# A minibinder against the L,D-transpeptidase YkuD

The target is the L,D-peptidoglycan transpeptidase YkuD (ErfK/YbiS/YcfS/YnhG family) from Amorphus.

Target sequence: MRRRPGTTTQGLLSVDGRTLPCALGSGGLAVRKREGDGATPIGRFWLKAALFRADRVAPPAGDLPIRATRADDGWSDDPGSALYNLFVRLPQTLSHERLMRTDHLYDVVVITDHNRTPRVRRHGSAVFLHCSREGLTPTAGCVALPRETWRRLGAHLVRNRPIDIDAVARPVRRRRARPFFRRTRSAI

Starting binder: MTIEDLLEAAKKLKGYSVKYFEIGRLVEIEKKVGEDVIPYYAWINKNGNIKAVRVKFGKDGKDTQESMKLNKFSSIESFIKWIEQ

Backbone model:
């Protein structure tokens, strides 16, 4: 996956010969992500498992382990916790995310291996693939895709595979062979 | 085989509780072991096979390297045997 040209908070995810626009963290891409920096980490990450709101959507097809999201599903994001960046059962007193959200952002969640083998305090937590807001507005560091993309292509996203997150999106060099009569027209 | 066949079979399990998600077409089966709960999630894929996971909850992080594993069964009988082992 690469940064979308012209933005710092949108990406282009390449999956099975498709290019899918996605939302990135408000902090853009980072080589050395830190907890709370709002950045999406650069690197290679494995997709490990999926959760879905079984009360809202059908299970996405694919080959990852998948289960229904439960009301007591949490994820620790507290660097001071022995459970930092792990799944936790609610209730919890230390900082965490509740995975059963009232909005639709976590109707489908794919868990990655980012900062989990080993876990390093303050290097970031809860880097998931999930559903985007309208307009691909920035995340807190996750990679978000439109709910329509999950509906159409969930089987391609819920796969036991790595994703590569790179710092630079460079368009394939097009021949701007605007031979003196072929181009054109248009500005852009 | 259908999700209704699976649900009917799951309801016959002794010592388990069963919940059905109509929209998700997913069966949740839970076993209480003392104060712990071992949930299983099962559904029918488009080929008519049962897909299922057993969930292991790690309260203390000891399971950080363990992931859920997707299991596949071609019969209700084999699925029930797996649940009951």
């Amino acid at each position: 996956m690469r940064r979308r040209p012209g933005t710092t908070t949108q990406g282009l995810l390449s999956v099975d010969g498709r290019t899918l626009p996605c939302a990135l963290g408000s902090g853009g891409l980072a080589v050395r992500k830190r907890e709370g920096d709002g950045a999406t980490p650069i690197g290679r990450f494995w997709l490990k498992a999926a959760l879905f709101r079984a009360d809202r959507v059908a299970p996405p097809a694919g080959d990852l382990p998948i289960r229904a999201t439960r009301a007591d599903d949490g994820w620790s994001d507290d660097p001071g916790s022995a459970l930092y960046n792990l799944f936790v059962r609610l209730p919890q007193t230390l900082s965490h995310e509740r995975l059963m959200r009232t909005d639709h952002l976590y109707d489908v969640v794919v868990i990655t291996d980012h900062n989990r083998t080993p876990r390093v305090r303050r290097h970031g937590s809860a880097v998931f693939l999930h559903c985007s807001r309208e307009g691909l507005t920035p995340t807190a560091g996750c990679v978000a895709l439109p709910r329509e993309t999950w509906r159409r292509l969930g089987a391609h996203l819920v796969r036991n595979r790595p994703i590569d997150i790179d710092a630079v999106a460079r368009p394939v060099r097009r021949r701007r062979a605007r031979p003196f009569f072929r181009r054109t027209r248009s500005a852009i | 085989m259908t999700i209704e066949d699976l649900l009917e079979a799951a309801k016959k399990l002794k010592g388990y509780s069963v919940k059905y998600f109509e929209i998700g077409r997913l069966v949740e089966i839970e076993k209480k072991v003392g104060e712990d709960v071992i949930p299983y999630y099962a559904w029918i894929n488009k080929n008519g096979n049962i897909k299922a996971v057993r969930v292991k909850f790690g309260k203390d992080g000891k399971d950080t390297q363990e992931s859920m594993k997707l299991n596949k069964f071609s019969s209700i009988e084999s699925f029930i045997k797996w649940i009951e082992q």

All structures and binding effects described here are computed rather than measured.

## The binder's strands

Round 1 examines F21N/K51S/L70K in the binder, and predicted binding is greatly diminished. At the start, F21 rests on target A54 and L70 on target D63, while K51 has no stable partner. The variant cannot be placed reliably on the target. Making two hydrophobic contact residues polar is a plausible cause.

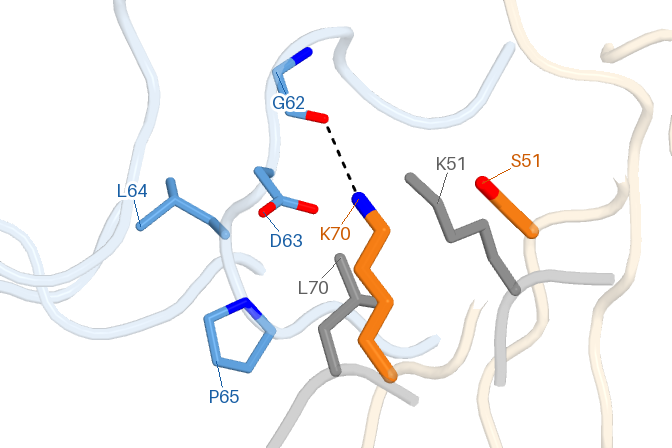
L70K and K51S near target G62, D63, L64 and P65, with old side chains gray, new ones orange and target residues blue. Here and below, any dashes link polar atoms that lie close in one sampled model; some don't hold up in repeat predictions, and the text doesn't count them.

Benchmarked against the starting design, E30H/Y41V/V53I ranks far lower for predicted binding in round 2. E30 forms a salt bridge with target R70, Y41 hydrogen-bonds to that arginine while covering target R67 and A68, and V53 meets target P65. No dependable complex emerges for the variant, perhaps because the arginine loses two partners at once.

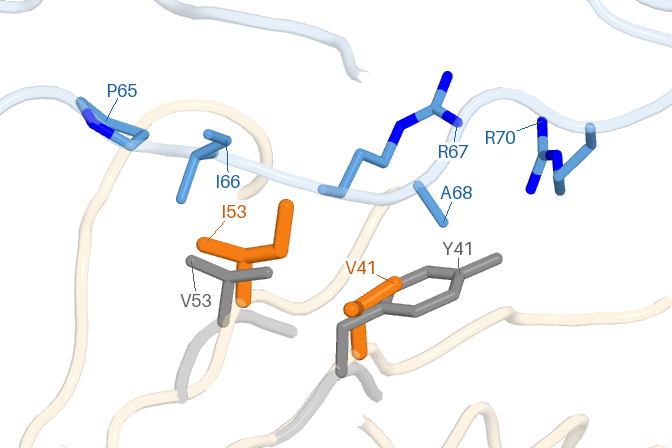
Y41V and V53I beside target P65, R67, A68 and R70.

## Around target F87 and R89

In round 3, F57L/L70M is likely an improvement. F57 lies against target F87 and R89, whereas L57 meets target R70 and makes a backbone hydrogen bond to R89. Binder position 70 shifts from target D63 to P65, whose nonpolar ring may suit a flexible methionine. Both replacements are carried forward.

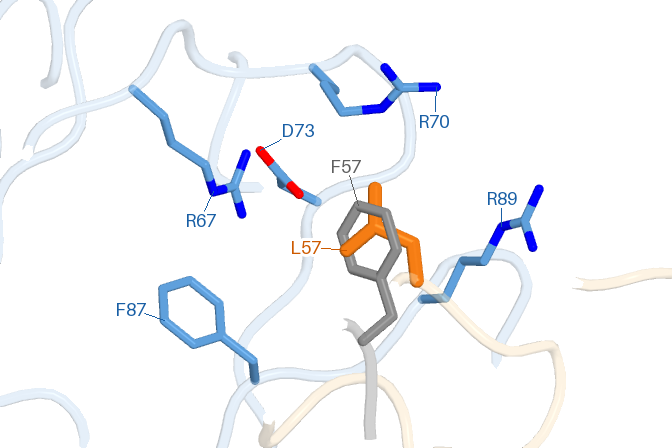
F57L among target R67, R70, F87 and R89.

Round 4's variant, L57F/G61L/N71Q, is predicted to bind much less tightly than the best design so far. Beforehand, G61 only grazes target F87 and N71 has no steady contact; afterwards, the binder's placement is uncertain. Since the starting design accommodates F57, suspicion falls on the other replacements, particularly a bulky leucine in place of a loop glycine.

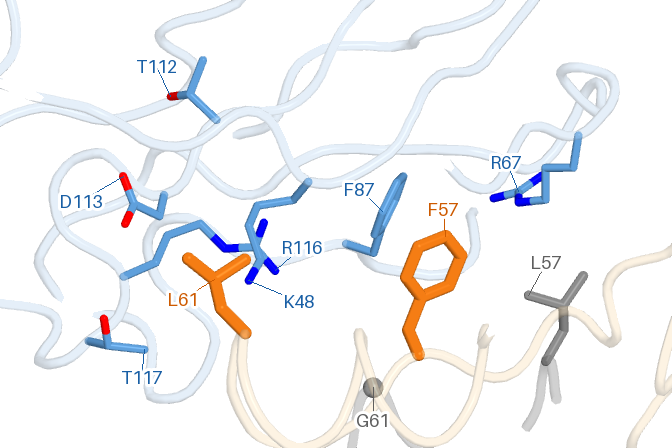
L57F and G61L, overlaid on the earlier pose, near target R67, F87 and R116.

Introduced in round 5, V37Q/L57F/G61A improves the predicted affinity. The restored F57 leans on target R89, Q37 brushes target R70 and R89 as valine did, and A61 grazes target L83. Elsewhere, M70 adds contact with target L64. These modest shifts do not clearly explain the gain, but all three replacements are kept.

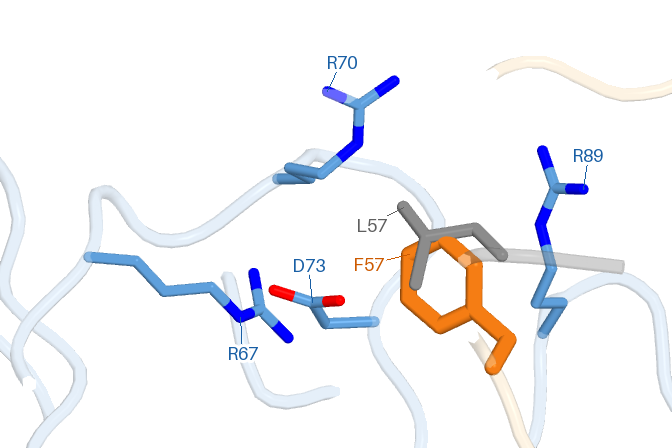
L57F with target R67, R70, D73 and R89.

## The target's loop from A54 to P59

For F21W/V55D/K69Y in round 6, the computed result is a large loss relative to the best design so far. W21 keeps phenylalanine's contacts with target A54 and D55 but loses A68. D55 gains a salt bridge to target R67, and binder position 69 stays unengaged. The larger ring may fit poorly, or stripping water from the aspartate may cost more than its salt bridge returns.

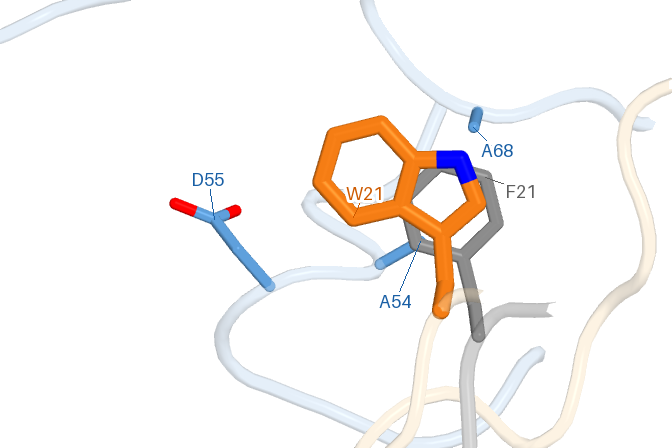
F21W beside target A54, D55 and A68.

Round 7 tests F21M/I23L, and modelled binding is sharply diminished. M21 loses target D55. Where I23 nestles against target D55, R56 and V57, L23 only skims the loop. Binder M68 also trades target R67 for F87 and I111. Both replacements are hydrophobic, suggesting that shape matters at this loop.

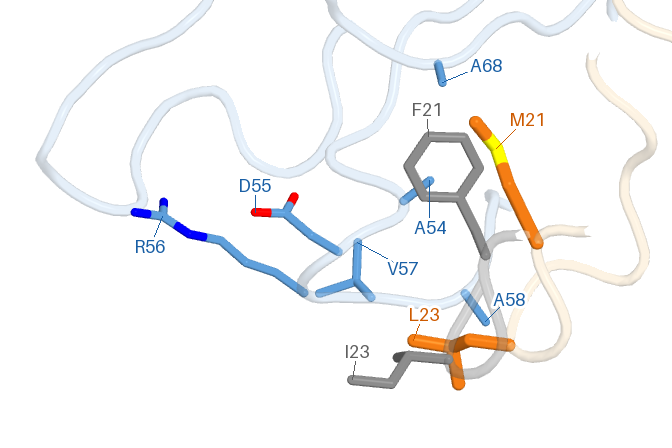
I23L and F21M along target A54 to A58, with A68.

Set against the best design so far, I23L/A61P/M70L ranks far lower for predicted binding in round 8. L23 again makes only glancing contact, and F21 loses target D55. L70 retains target P65 but gives up D63 and L64. P61 sits closer against target L83, apparently without making up for these losses.

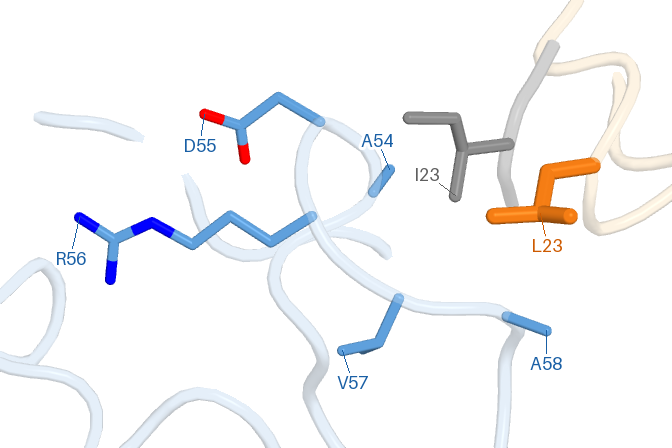
I23L next to target A54, D55, R56, V57 and A58.

## Binder positions 65 and 70

In round 9, V53F/Q65W is likely a major setback. F53 adds target I66 to P65, and W65 reaches beyond glutamine's partner, target F87, to A49, L51 and R67. However, F21 and I23 both lose target D55, and G24 loses its backbone hydrogen bond with target A54. The added bulk may lever the binder away from that loop.

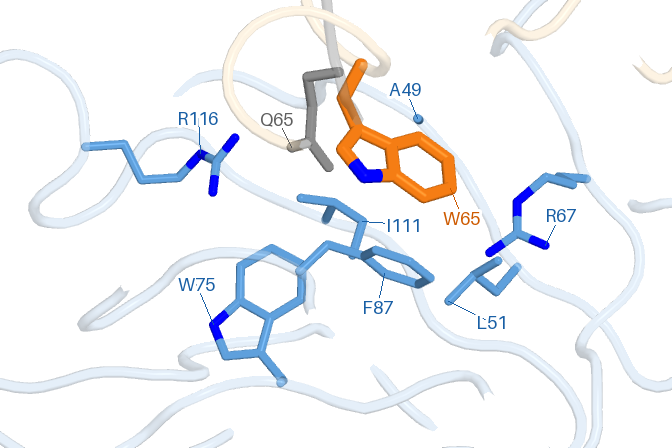
Q65W among target A49, L51, R67, W75 and F87.

The V55I/M70L variant of round 10 is expected to bind less tightly than the best design so far. I55 remains a marginal contact, while L70 lets go of target D63, L64 and P65. F57 gains target R67, but I23 loses target D55. Methionine again seems the better fit at position 70, although it is never changed alone.

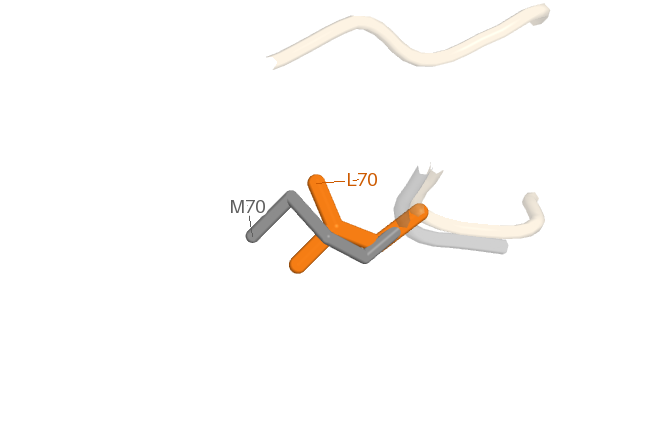
M70L, with the old binder overlaid on the new pose and no target residue near enough to draw.

Introduced in round 11, P39I/Y41W/Q65F gives a better predicted affinity. I39 keeps proline's contact with target R70, and W41 spreads over target R67, A68 and R70 without tyrosine's hydrogen bond. F65 leaves target F87 for A49, L51, W75 and I111, a hydrophobic patch that plausibly suits a phenyl ring better than an amide.

Elsewhere, K51 gains a hydrogen bond to the backbone of target G62, L26 reaches target A54, and W43 reaches target P59. F21 and L26 lose target A68, and I23 loses target V57. No single replacement can take the credit, and all three are carried forward.

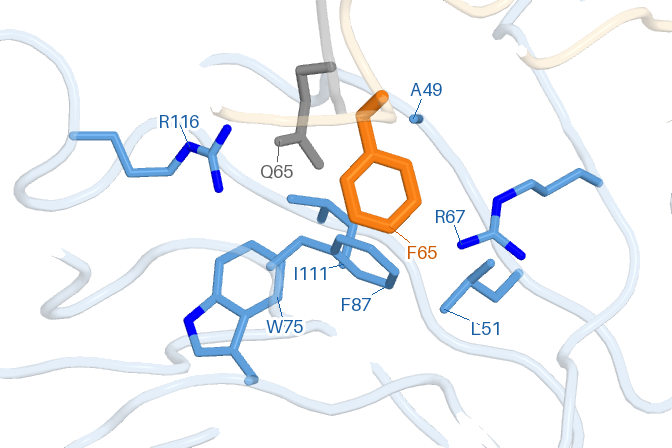
Q65F among target A49, L51, W75, F87 and I111.

## Target R70 and the binder's aromatic residues

For E28Q/E30D/M70E in round 12, computed binding shows a loss against the best design so far. Both salt bridges to target R70 disappear, presumably because glutamine lacks the charge and aspartate the reach. E70 keeps target P65 and pairs with target R159, which seems insufficient compensation. The contacts just gained by L26 and K51 also lapse.

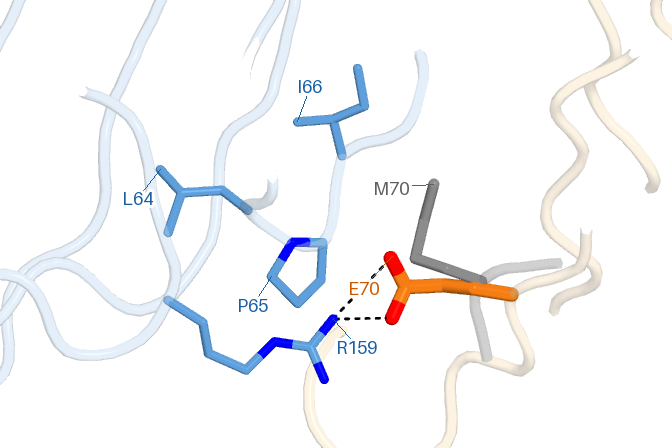
M70E near target L64, P65, I66 and R159.

Round 13 examines F21Y/L26P/V55I, and predicted binding falls steeply. F21 and L26 normally cover target F52, A54 and D55, with V55 just reaching target R67, but the variant finds no convincing placement. Proline lacks a backbone amide hydrogen and may disrupt the binder's second strand.

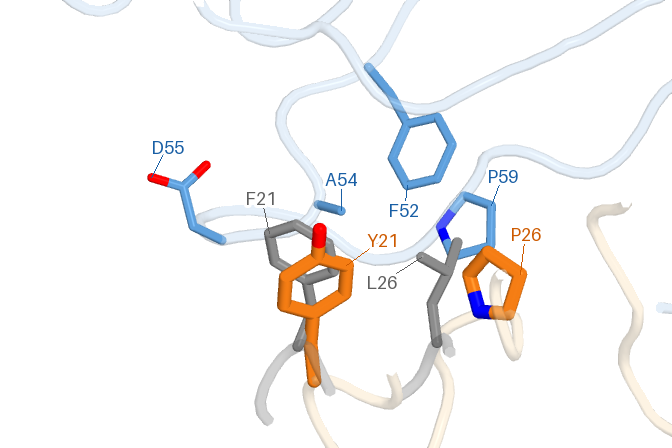
L26P and F21Y beside target F52, A54, D55 and P59.

Compared with the best design so far, E30W/W41F/V53Y ranks far lower for modelled binding in round 14. F41 keeps tryptophan's partners, but W30 forfeits the salt bridge to target R70. Y53 moves from target R67 to P65 and I66, while M70 loses target P65 and K51 its hydrogen bond. As in round 9, an aromatic ring at position 53 may crowd the interface.

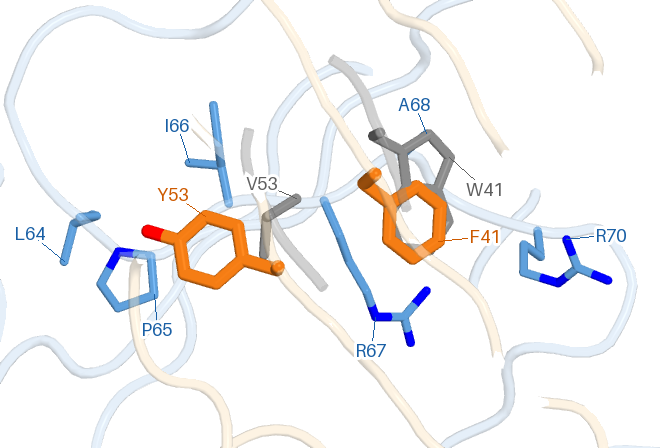
W41F and V53Y along target L64 to A68, with R70.

In round 15, I39W/F57W/F65W is likely a large setback. Each tryptophan keeps its predecessor's partners, adding target R89, V88 and F87 respectively. Yet L26 loses target A54, and K51 loses its bond to target G62. The contacts only partly explain so large a drop, though oversized rings may hinder a close fit elsewhere.

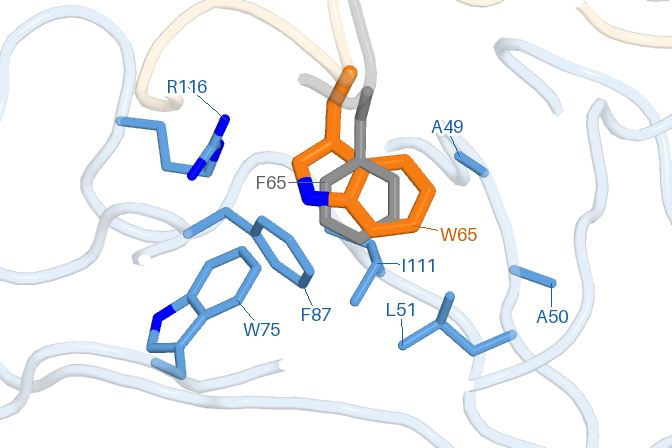
F65W among target A49, L51, W75, F87 and I111.

## The interface as a whole

The best design overall comes from round 11. It carries V37Q/P39I/Y41W/G61A/Q65F/L70M and is predicted to bind far better than the start, with a confidently modelled interface.

Its sequence: MTIEDLLEAAKKLKGYSVKYFEIGRLVEIEKKVGEDQIIYWAWINKNGNIKAVRVKFGKDAKDTFESMKMNKFSSIESFIKWIEQ

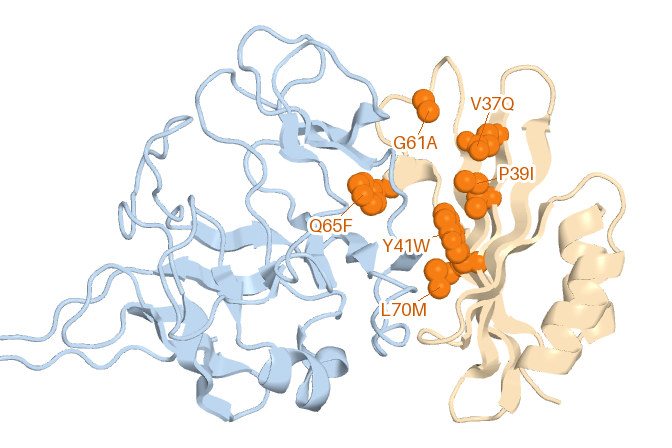
The whole complex, with the target pale blue, the binder pale orange and side chains that differ from the start as orange spheres.

Because replacements always come in groups, preferences at single positions are inferences. At the target's loop around A54 and D55, the predictions favor binder F21, a branched I23, the backbone hydrogen bond of G24 and a nonpolar L26. Around target R70, they favor glutamates at binder positions 28 and 30, with I39 and a broad aromatic ring at 41 lying against the arginine.

They also favor phenylalanine at binder position 65 for the target's hydrophobic A49, L51, W75 and I111, and methionine at 70 against target P65. Binder W43 and M68 cover target I66. Position 57 accepts phenylalanine or leucine near target R89, and position 61 fares best when small.

The predictions disfavor leucine at binder position 23, proline at 26, aromatic rings at 53, removal of target R70's acidic partners and wholesale enlargement to tryptophan. Extra contacts in one place often come at the expense of the fit in another.